# Reading a nanobody interface on Alsin

The nanobody covered a mostly helical surface of human Alsin (ALS2), where charged and polar side chains lay among leucines, tyrosines and a cysteine. All structures and binding effects described here came from calculation rather than experiment.

Target sequence: GYIASLHELATTERRFYSKLSDIKSQILRPLLSLENLGTTTTVQLLQEVASRFSKLCYLIGQHGASLSSFLHGVKEARSLVILKHSSLFLDSYTEYCTSITNFLVMGGFQLLAKPAIDFLNKNQELLQDLSEVNDENTQLMEILNTLFFLPIRRLHNYAKVLLKLATCFEVASPEYQKLQDSSSCYECLALHLGRK

Starting nanobody: QVQLVETGGGLVQPGGSLRLSCTASGFTFTYYAMNWVRQAPGKGLEWLSGITGNGGSTHYADSVKGRFTISRDNAKNTLYLQMNSLQPDDTAVYFCAKGGRYFDYMDSPDAFDIWGQGTQVTVSS

Folding the sequences together gives this model.
Amino acid sequence: GYIASLHELATTERRFYSKLSDIKSQILRPLLSLENLGTTTTVQLLQEVASRFSKLCYLIGQHGASLSSFLHGVKEARSLVILKHSSLFLDSYTEYCTSITNFLVMGGFQLLAKPAIDFLNKNQELLQDLSEVNDENTQLMEILNTLFFLPIRRLHNYAKVLLKLATCFEVASPEYQKLQDSSSCYECLALHLGRK
Amino acid sequence: QVQLVETGGGLVQPGGSLRLSCTASGFTFTYYAMNWVRQAPGKGLEWLSGITGNGGSTHYADSVKGRFTISRDNAKNTLYLQMNSLQPDDTAVYFCAKGGRYFDYMDSPDAFDIWGQGTQVTVSS
């Protein structure tokens, strides 16, 4: 039912937050601390990616905490935290996708200097684990692409959860329509950002 | 030697404006995110605003959003904070602080490694 679906959302959001936090702390922060990372332009584009990534991580963490607090108190059981903060989420996802797209269009990880490439190769096992790529023959560049598009993949999950929550309300109800509209918004954004 | 020096503080009446500057030396300024933090009398540190190395994105605490504007001039190694509509509650010592190689939205003031000495801003009639 409704509460069970919210528990699922809270659990998966906390898990996703943990994954993004690990990517930030174990990959992005050490990578960007290297003295010889690449050209000034490449470094600046990657810095924008990292900053936008950290903002998404923050917002997802806050969302997970809000879901947990809501479920413990059972306050406003019909109020959806994801609907309440949706514009902030959607803007942050758009900003992130723009930053990663700009980075990749300019050559992306392939333009990093040797010390940066060596760091990424040294950590390939961790990268594969974090990205959940199952094929051990997957190339480093594909692993990195999969990893940094995980947030975009999550948008599809939000759309699915919102439809699932909608089934808990009468089709003619305002709640049903609001959940359906929100789900369509997340799905439309996911498809738009995925084409880039 | 790595150094940050704040200027531009002073006494201003409620509703007034001030522009703070922070001049950096001893490191490659454009590589690092920069922050403004304040400390009111008898209170802890309050993060106010942050900016990425290239100035591409800016971030604000809710308490100052819409009134304060962070900016940087990388050619002059200078960070700025334009403060408008100042109120007595804005009275504090204002610090600039060097962040990491990128602006990390999850960092708190205790994570910053290099700080200026601060500049006093007093808002009173």

Residues were numbered sequentially along each chain, not by an antibody scheme. At the start, the binder's third complementarity-determining region (CDR3) made most of the contacts. Its R101 and Y102 lay against target L32, D104 and D107 formed salt bridges, and Y105 and M106 met target Y58. In CDR2, N54 rested on target Q44. Each mutant was made from, and compared with, the incumbent, the best design up to that point.

## 1. G53S

The CDR2 swap G53S brought a large predicted loss. Glycine had made no steady target contact, and with serine the binder could not be placed reliably. The contacts therefore offered no explanation, and the starting design remained the incumbent.

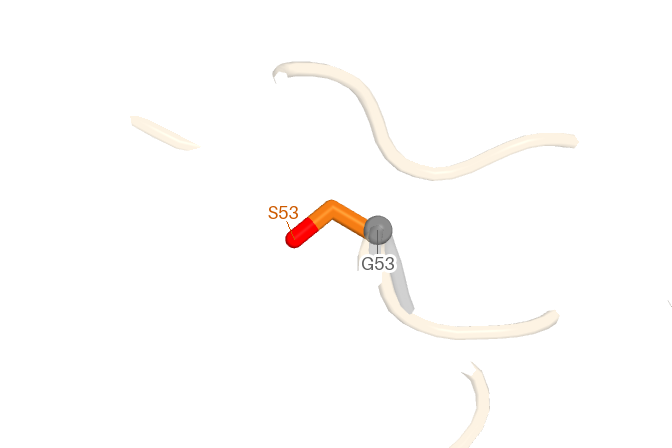
G53S is shown with the old binder laid onto the new pose, in the close-up colours of gray for the old side chain, orange for the new and blue for target residues, though none is near enough to appear here. Dashes in these pictures mark polar contacts in a single prediction; a bond that most other predictions lack is treated as absent in the text.

## 2. M106F

M106F, in CDR3, ranked about level with the incumbent and was not kept. Methionine had nestled against target Y17, C57 and Y58, whereas phenylalanine only grazed target R29 and Y58. Binder D107 traded its salt bridge to target R29 for a hydrogen bond to target Y17, while binder D104 and Y105 gained hydrogen bonds to target S54 and K24, respectively. These may have offset the lost packing.

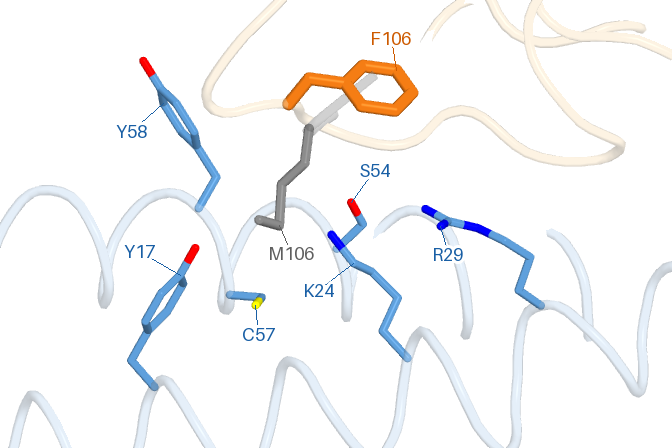
M106F is shown with target Y17, K24, R29, S54, C57 and Y58.

## 3. G53P

The calculation strongly favored G53P, which became the incumbent. Where glycine had lacked a steady partner, proline packed against target Q47. Proline's ring also restricts the backbone, so it may have held CDR2 in a shape suited to this surface. Serine offers no such restraint, which could be part of why the two swaps fared so differently.

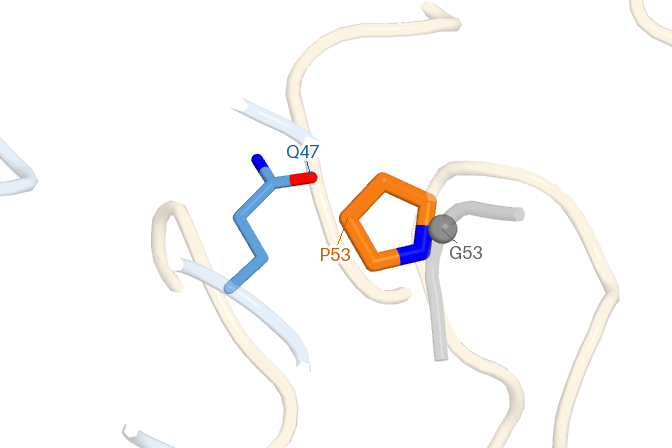
G53P is shown beside target Q47.

## 4. M106I

M106I scored far below the incumbent. Isoleucine gave up methionine's contacts with target Y17, C57 and Y58 and merely brushed target R29. Despite new hydrogen bonds elsewhere, binder D107 lost its salt bridge, and binder N54 and Y105 lost packing. Isoleucine branches next to the backbone and probably could not follow methionine's longer, flexible path to the surface.

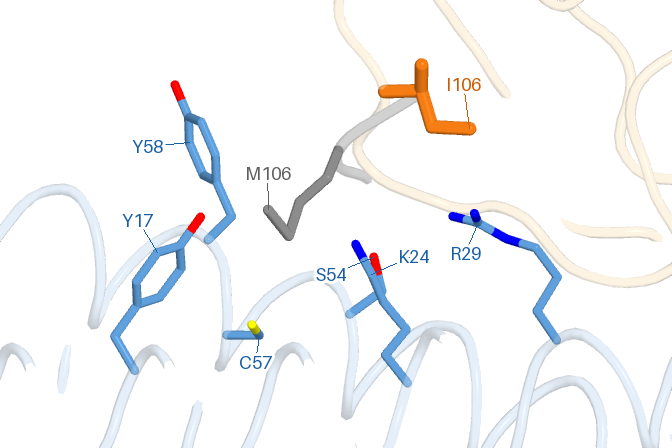
M106I appears with target Y17, K24, R29, S54, C57 and Y58.

## 5. N54T

With N54T in CDR2, the ranking hardly moved, and the incumbent stayed. Threonine leaned on target Q44 just as asparagine had. Hydrogen bonds appeared from the backbone of binder Y31 to target Q47 and from binder S57 to target R52, but these extra contacts brought no clear predicted gain.

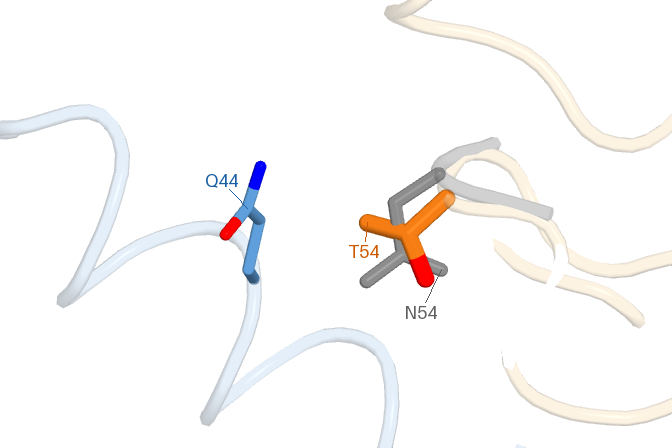
N54T is shown beside target Q44.

## 6. F103N

F103N, in CDR3, was heavily disfavored by the calculation. In the starting design, F103 had hydrogen-bonded to target S51 through its backbone; with asparagine, no dependable binding arrangement emerged. Since asparagine has the same backbone groups, the ring may have mattered indirectly, perhaps by supporting the loop's shape.

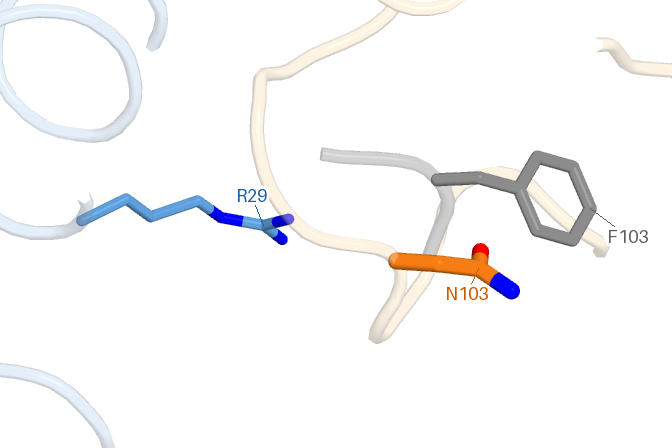
F103N is shown with target R29, with the old binder laid onto the new pose.

## 7. N54S

N54S gave a predicted gain and was carried forward alongside P53. Serine preserved the packing against target Q44 and added a hydrogen bond to target E48. Binder T52 and the backbone of binder G56 also formed hydrogen bonds to that glutamate. A carboxylate can accept several such bonds, and serine, smaller than asparagine or threonine, may have let the loop gather around it.

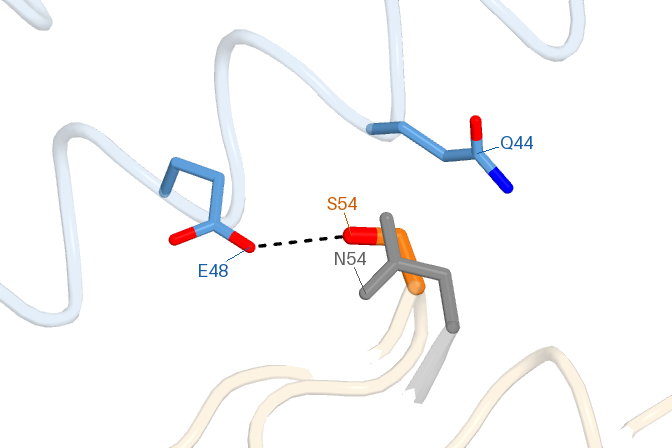
N54S is shown with target Q44 and E48.

## 8. M106Y

M106Y scored about the same as the incumbent, so methionine stayed. Tyrosine retained packing against target C57 and Y58 and extended it to target K24. It hydrogen-bonded to target Y17 in place of packing there, and also to the backbone of target C57 and Y58. A hydroxyl must shed water to enter an interface, a cost that may have cancelled the value of these bonds.

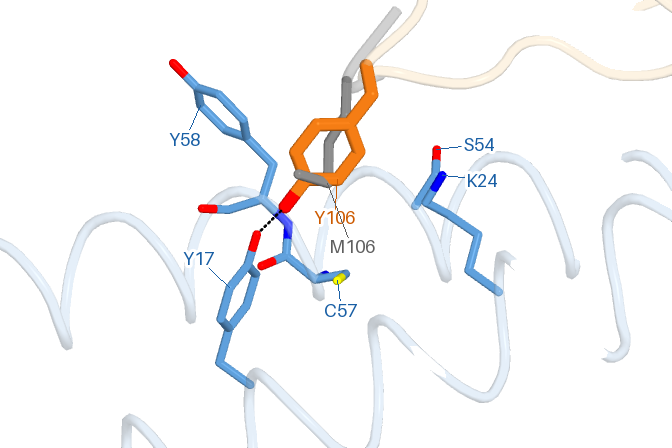
M106Y appears with target Y17, K24, S54, C57 and Y58.

## 9. M106L

The M106L mutant ranked lower than the incumbent. Of methionine's target partners, leucine kept Y58 but lost Y17 and C57, and a hydrogen bond between binder H59 and target S51 also disappeared. Leucine is hydrophobic and similar to methionine in volume, so the result suggested that reach and shape mattered too.

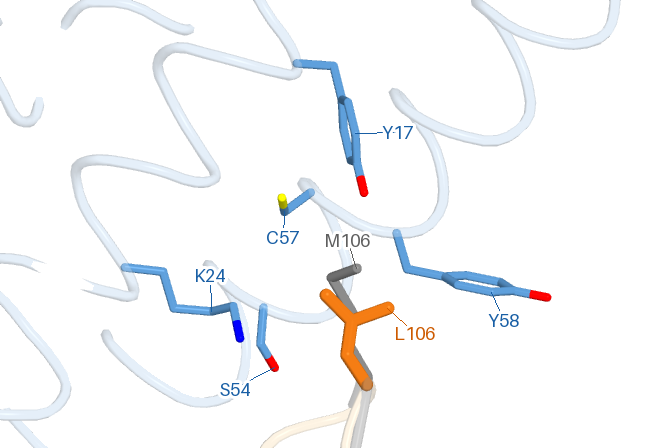
M106L is shown with target Y17, K24, S54, C57 and Y58.

## 10. M106W

A large predicted loss followed M106W. Tryptophan still lay against target Y17 and Y58 but missed C57. New backbone hydrogen bonds formed elsewhere, yet binder R101 lost its bond to the backbone of target L34, and binder D104 no longer packed against target K24. The bulky double ring may have pushed neighbouring CDR3 residues out of place.

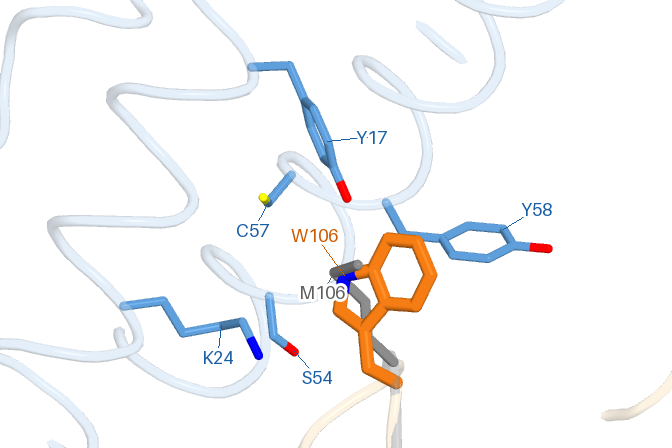
M106W appears with target Y17, K24, S54, C57 and Y58.

## 11. M106F

M106F, now made in a binder carrying P53 and S54, scored above the incumbent and replaced it. Like methionine, phenylalanine packed against target C57 and Y58, but it met target K24 in place of Y17. Binder D104 also gained packing against target R29.

The flat ring plausibly suited the nonpolar parts of these side chains, without tyrosine's hydroxyl or tryptophan's bulk. In mutant 2, the same swap had made only glancing contact and brought no advantage, so its value appeared to depend on how CDR2 seated the binder.

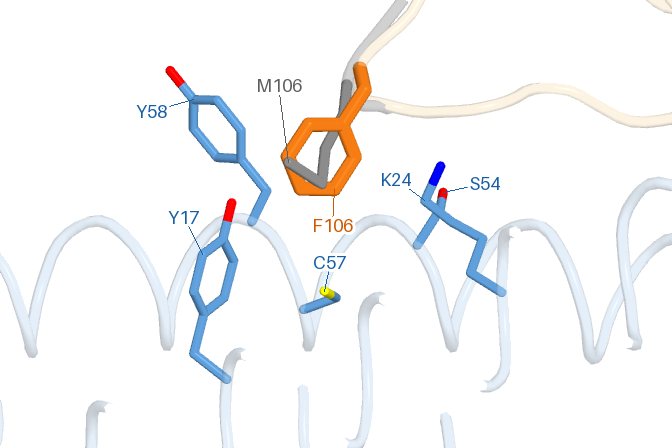
M106F is shown with target Y17, K24, S54, C57 and Y58.

## 12. H59Y

The CDR2 swap H59Y ranked higher and was kept. Histidine had only skimmed target K55, whereas tyrosine lay against target R52 and K55 and hydrogen-bonded to target S51. Binder S57 also gained hydrogen bonds to target E48 and R52. Arginine and lysine have hydrocarbon stems beneath their charges, and the larger ring probably covered these better.

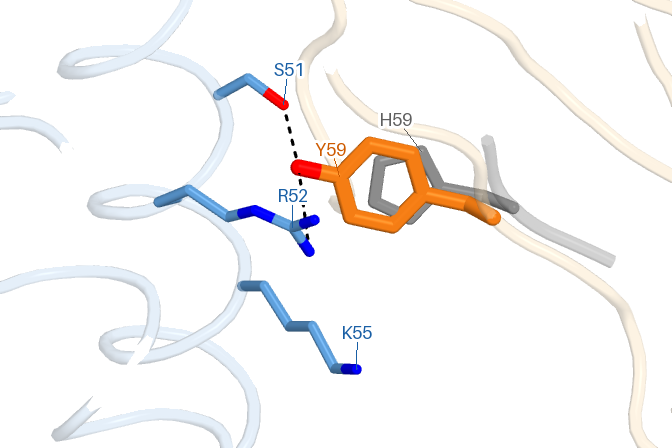
H59Y is shown with target S51, R52 and K55.

## 13. F103T

F103T ranked far below the incumbent. Phenylalanine had touched target S51 and S54 only lightly, and threonine made no lasting contact. Binder S57, Y59 and R101 each lost an interaction, while T30 and Y31 in CDR1 reached target Q44 and T40, respectively. Together with F103N, these scattered changes suggested that the ring helped organize the binding loops.

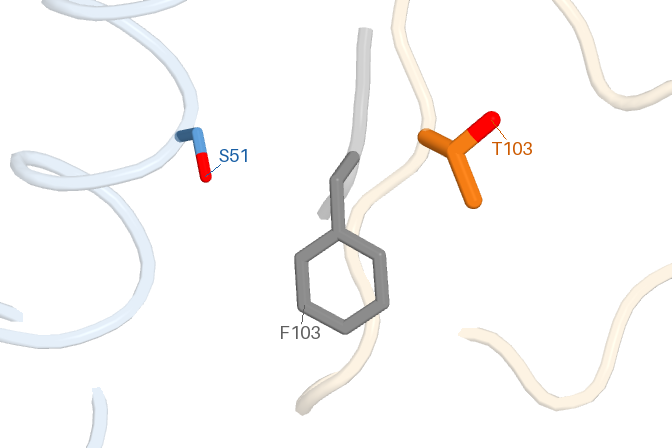
F103T is shown beside target S51.

## 14. S57R

The calculation strongly disfavored S57R in CDR2. Serine had hydrogen-bonded to target E48 and R52. Arginine packed against both and formed a salt bridge with the glutamate, but brought its positive charge close to that of target R52. Binder T52 lost its hold on target E48, and binder Y31 lost its backbone bond to target Q47. Repulsion and crowding probably outweighed the new salt bridge.

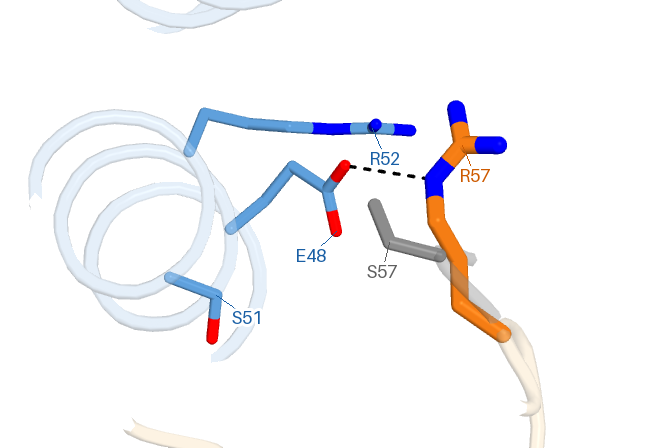
S57R appears with target E48, S51 and R52.

## The final design and the target's preferences

The best design was mutant 12, G53P/N54S/H59Y/M106F, which showed a large predicted gain over the start.

Final sequence: QVQLVETGGGLVQPGGSLRLSCTASGFTFTYYAMNWVRQAPGKGLEWLSGITPSGGSTYYADSVKGRFTISRDNAKNTLYLQMNSLQPDDTAVYFCAKGGRYFDYFDSPDAFDIWGQGTQVTVSS

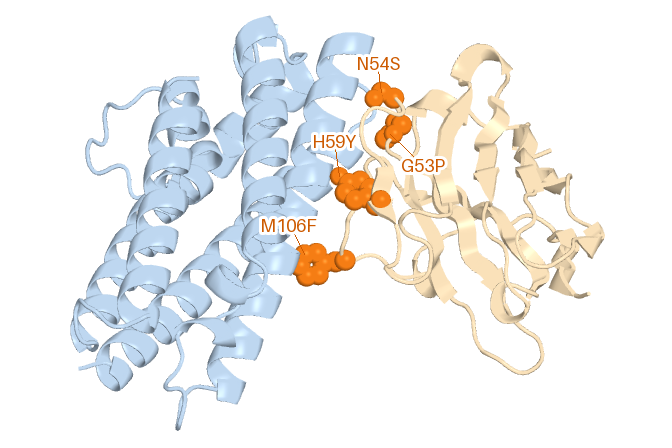
The whole final complex is shown with the target in pale blue, the binder in pale orange and the side chains changed by G53P/N54S/H59Y/M106F as orange spheres.

In CDR2, the predictions favored a rigid proline at 53 against target Q47, small hydroxyl-bearing side chains at 54 and 57 around target E48, and tyrosine at 59 across target R52 and K55. With P53 and S54 in the binder, they favored phenylalanine at 106, which in the final model lay among target Y17, K24, C57 and Y58.

Other CDR3 positions carried much of the modelled interface, although no swap tested them. Binder R101 and Y102 engaged target L32 and Q47, and the aromatic Y105 covered target S54, K55 and Y58. The binder's acidic D104 paired with target K24 and R29, and its D107 with target R29.

The predictions disfavored serine at binder position 53, branched aliphatic side chains or tryptophan at 106, and arginine at 57 beside target R52. They also favored keeping binder F103 over smaller polar replacements, even though its ring made little contact with the target.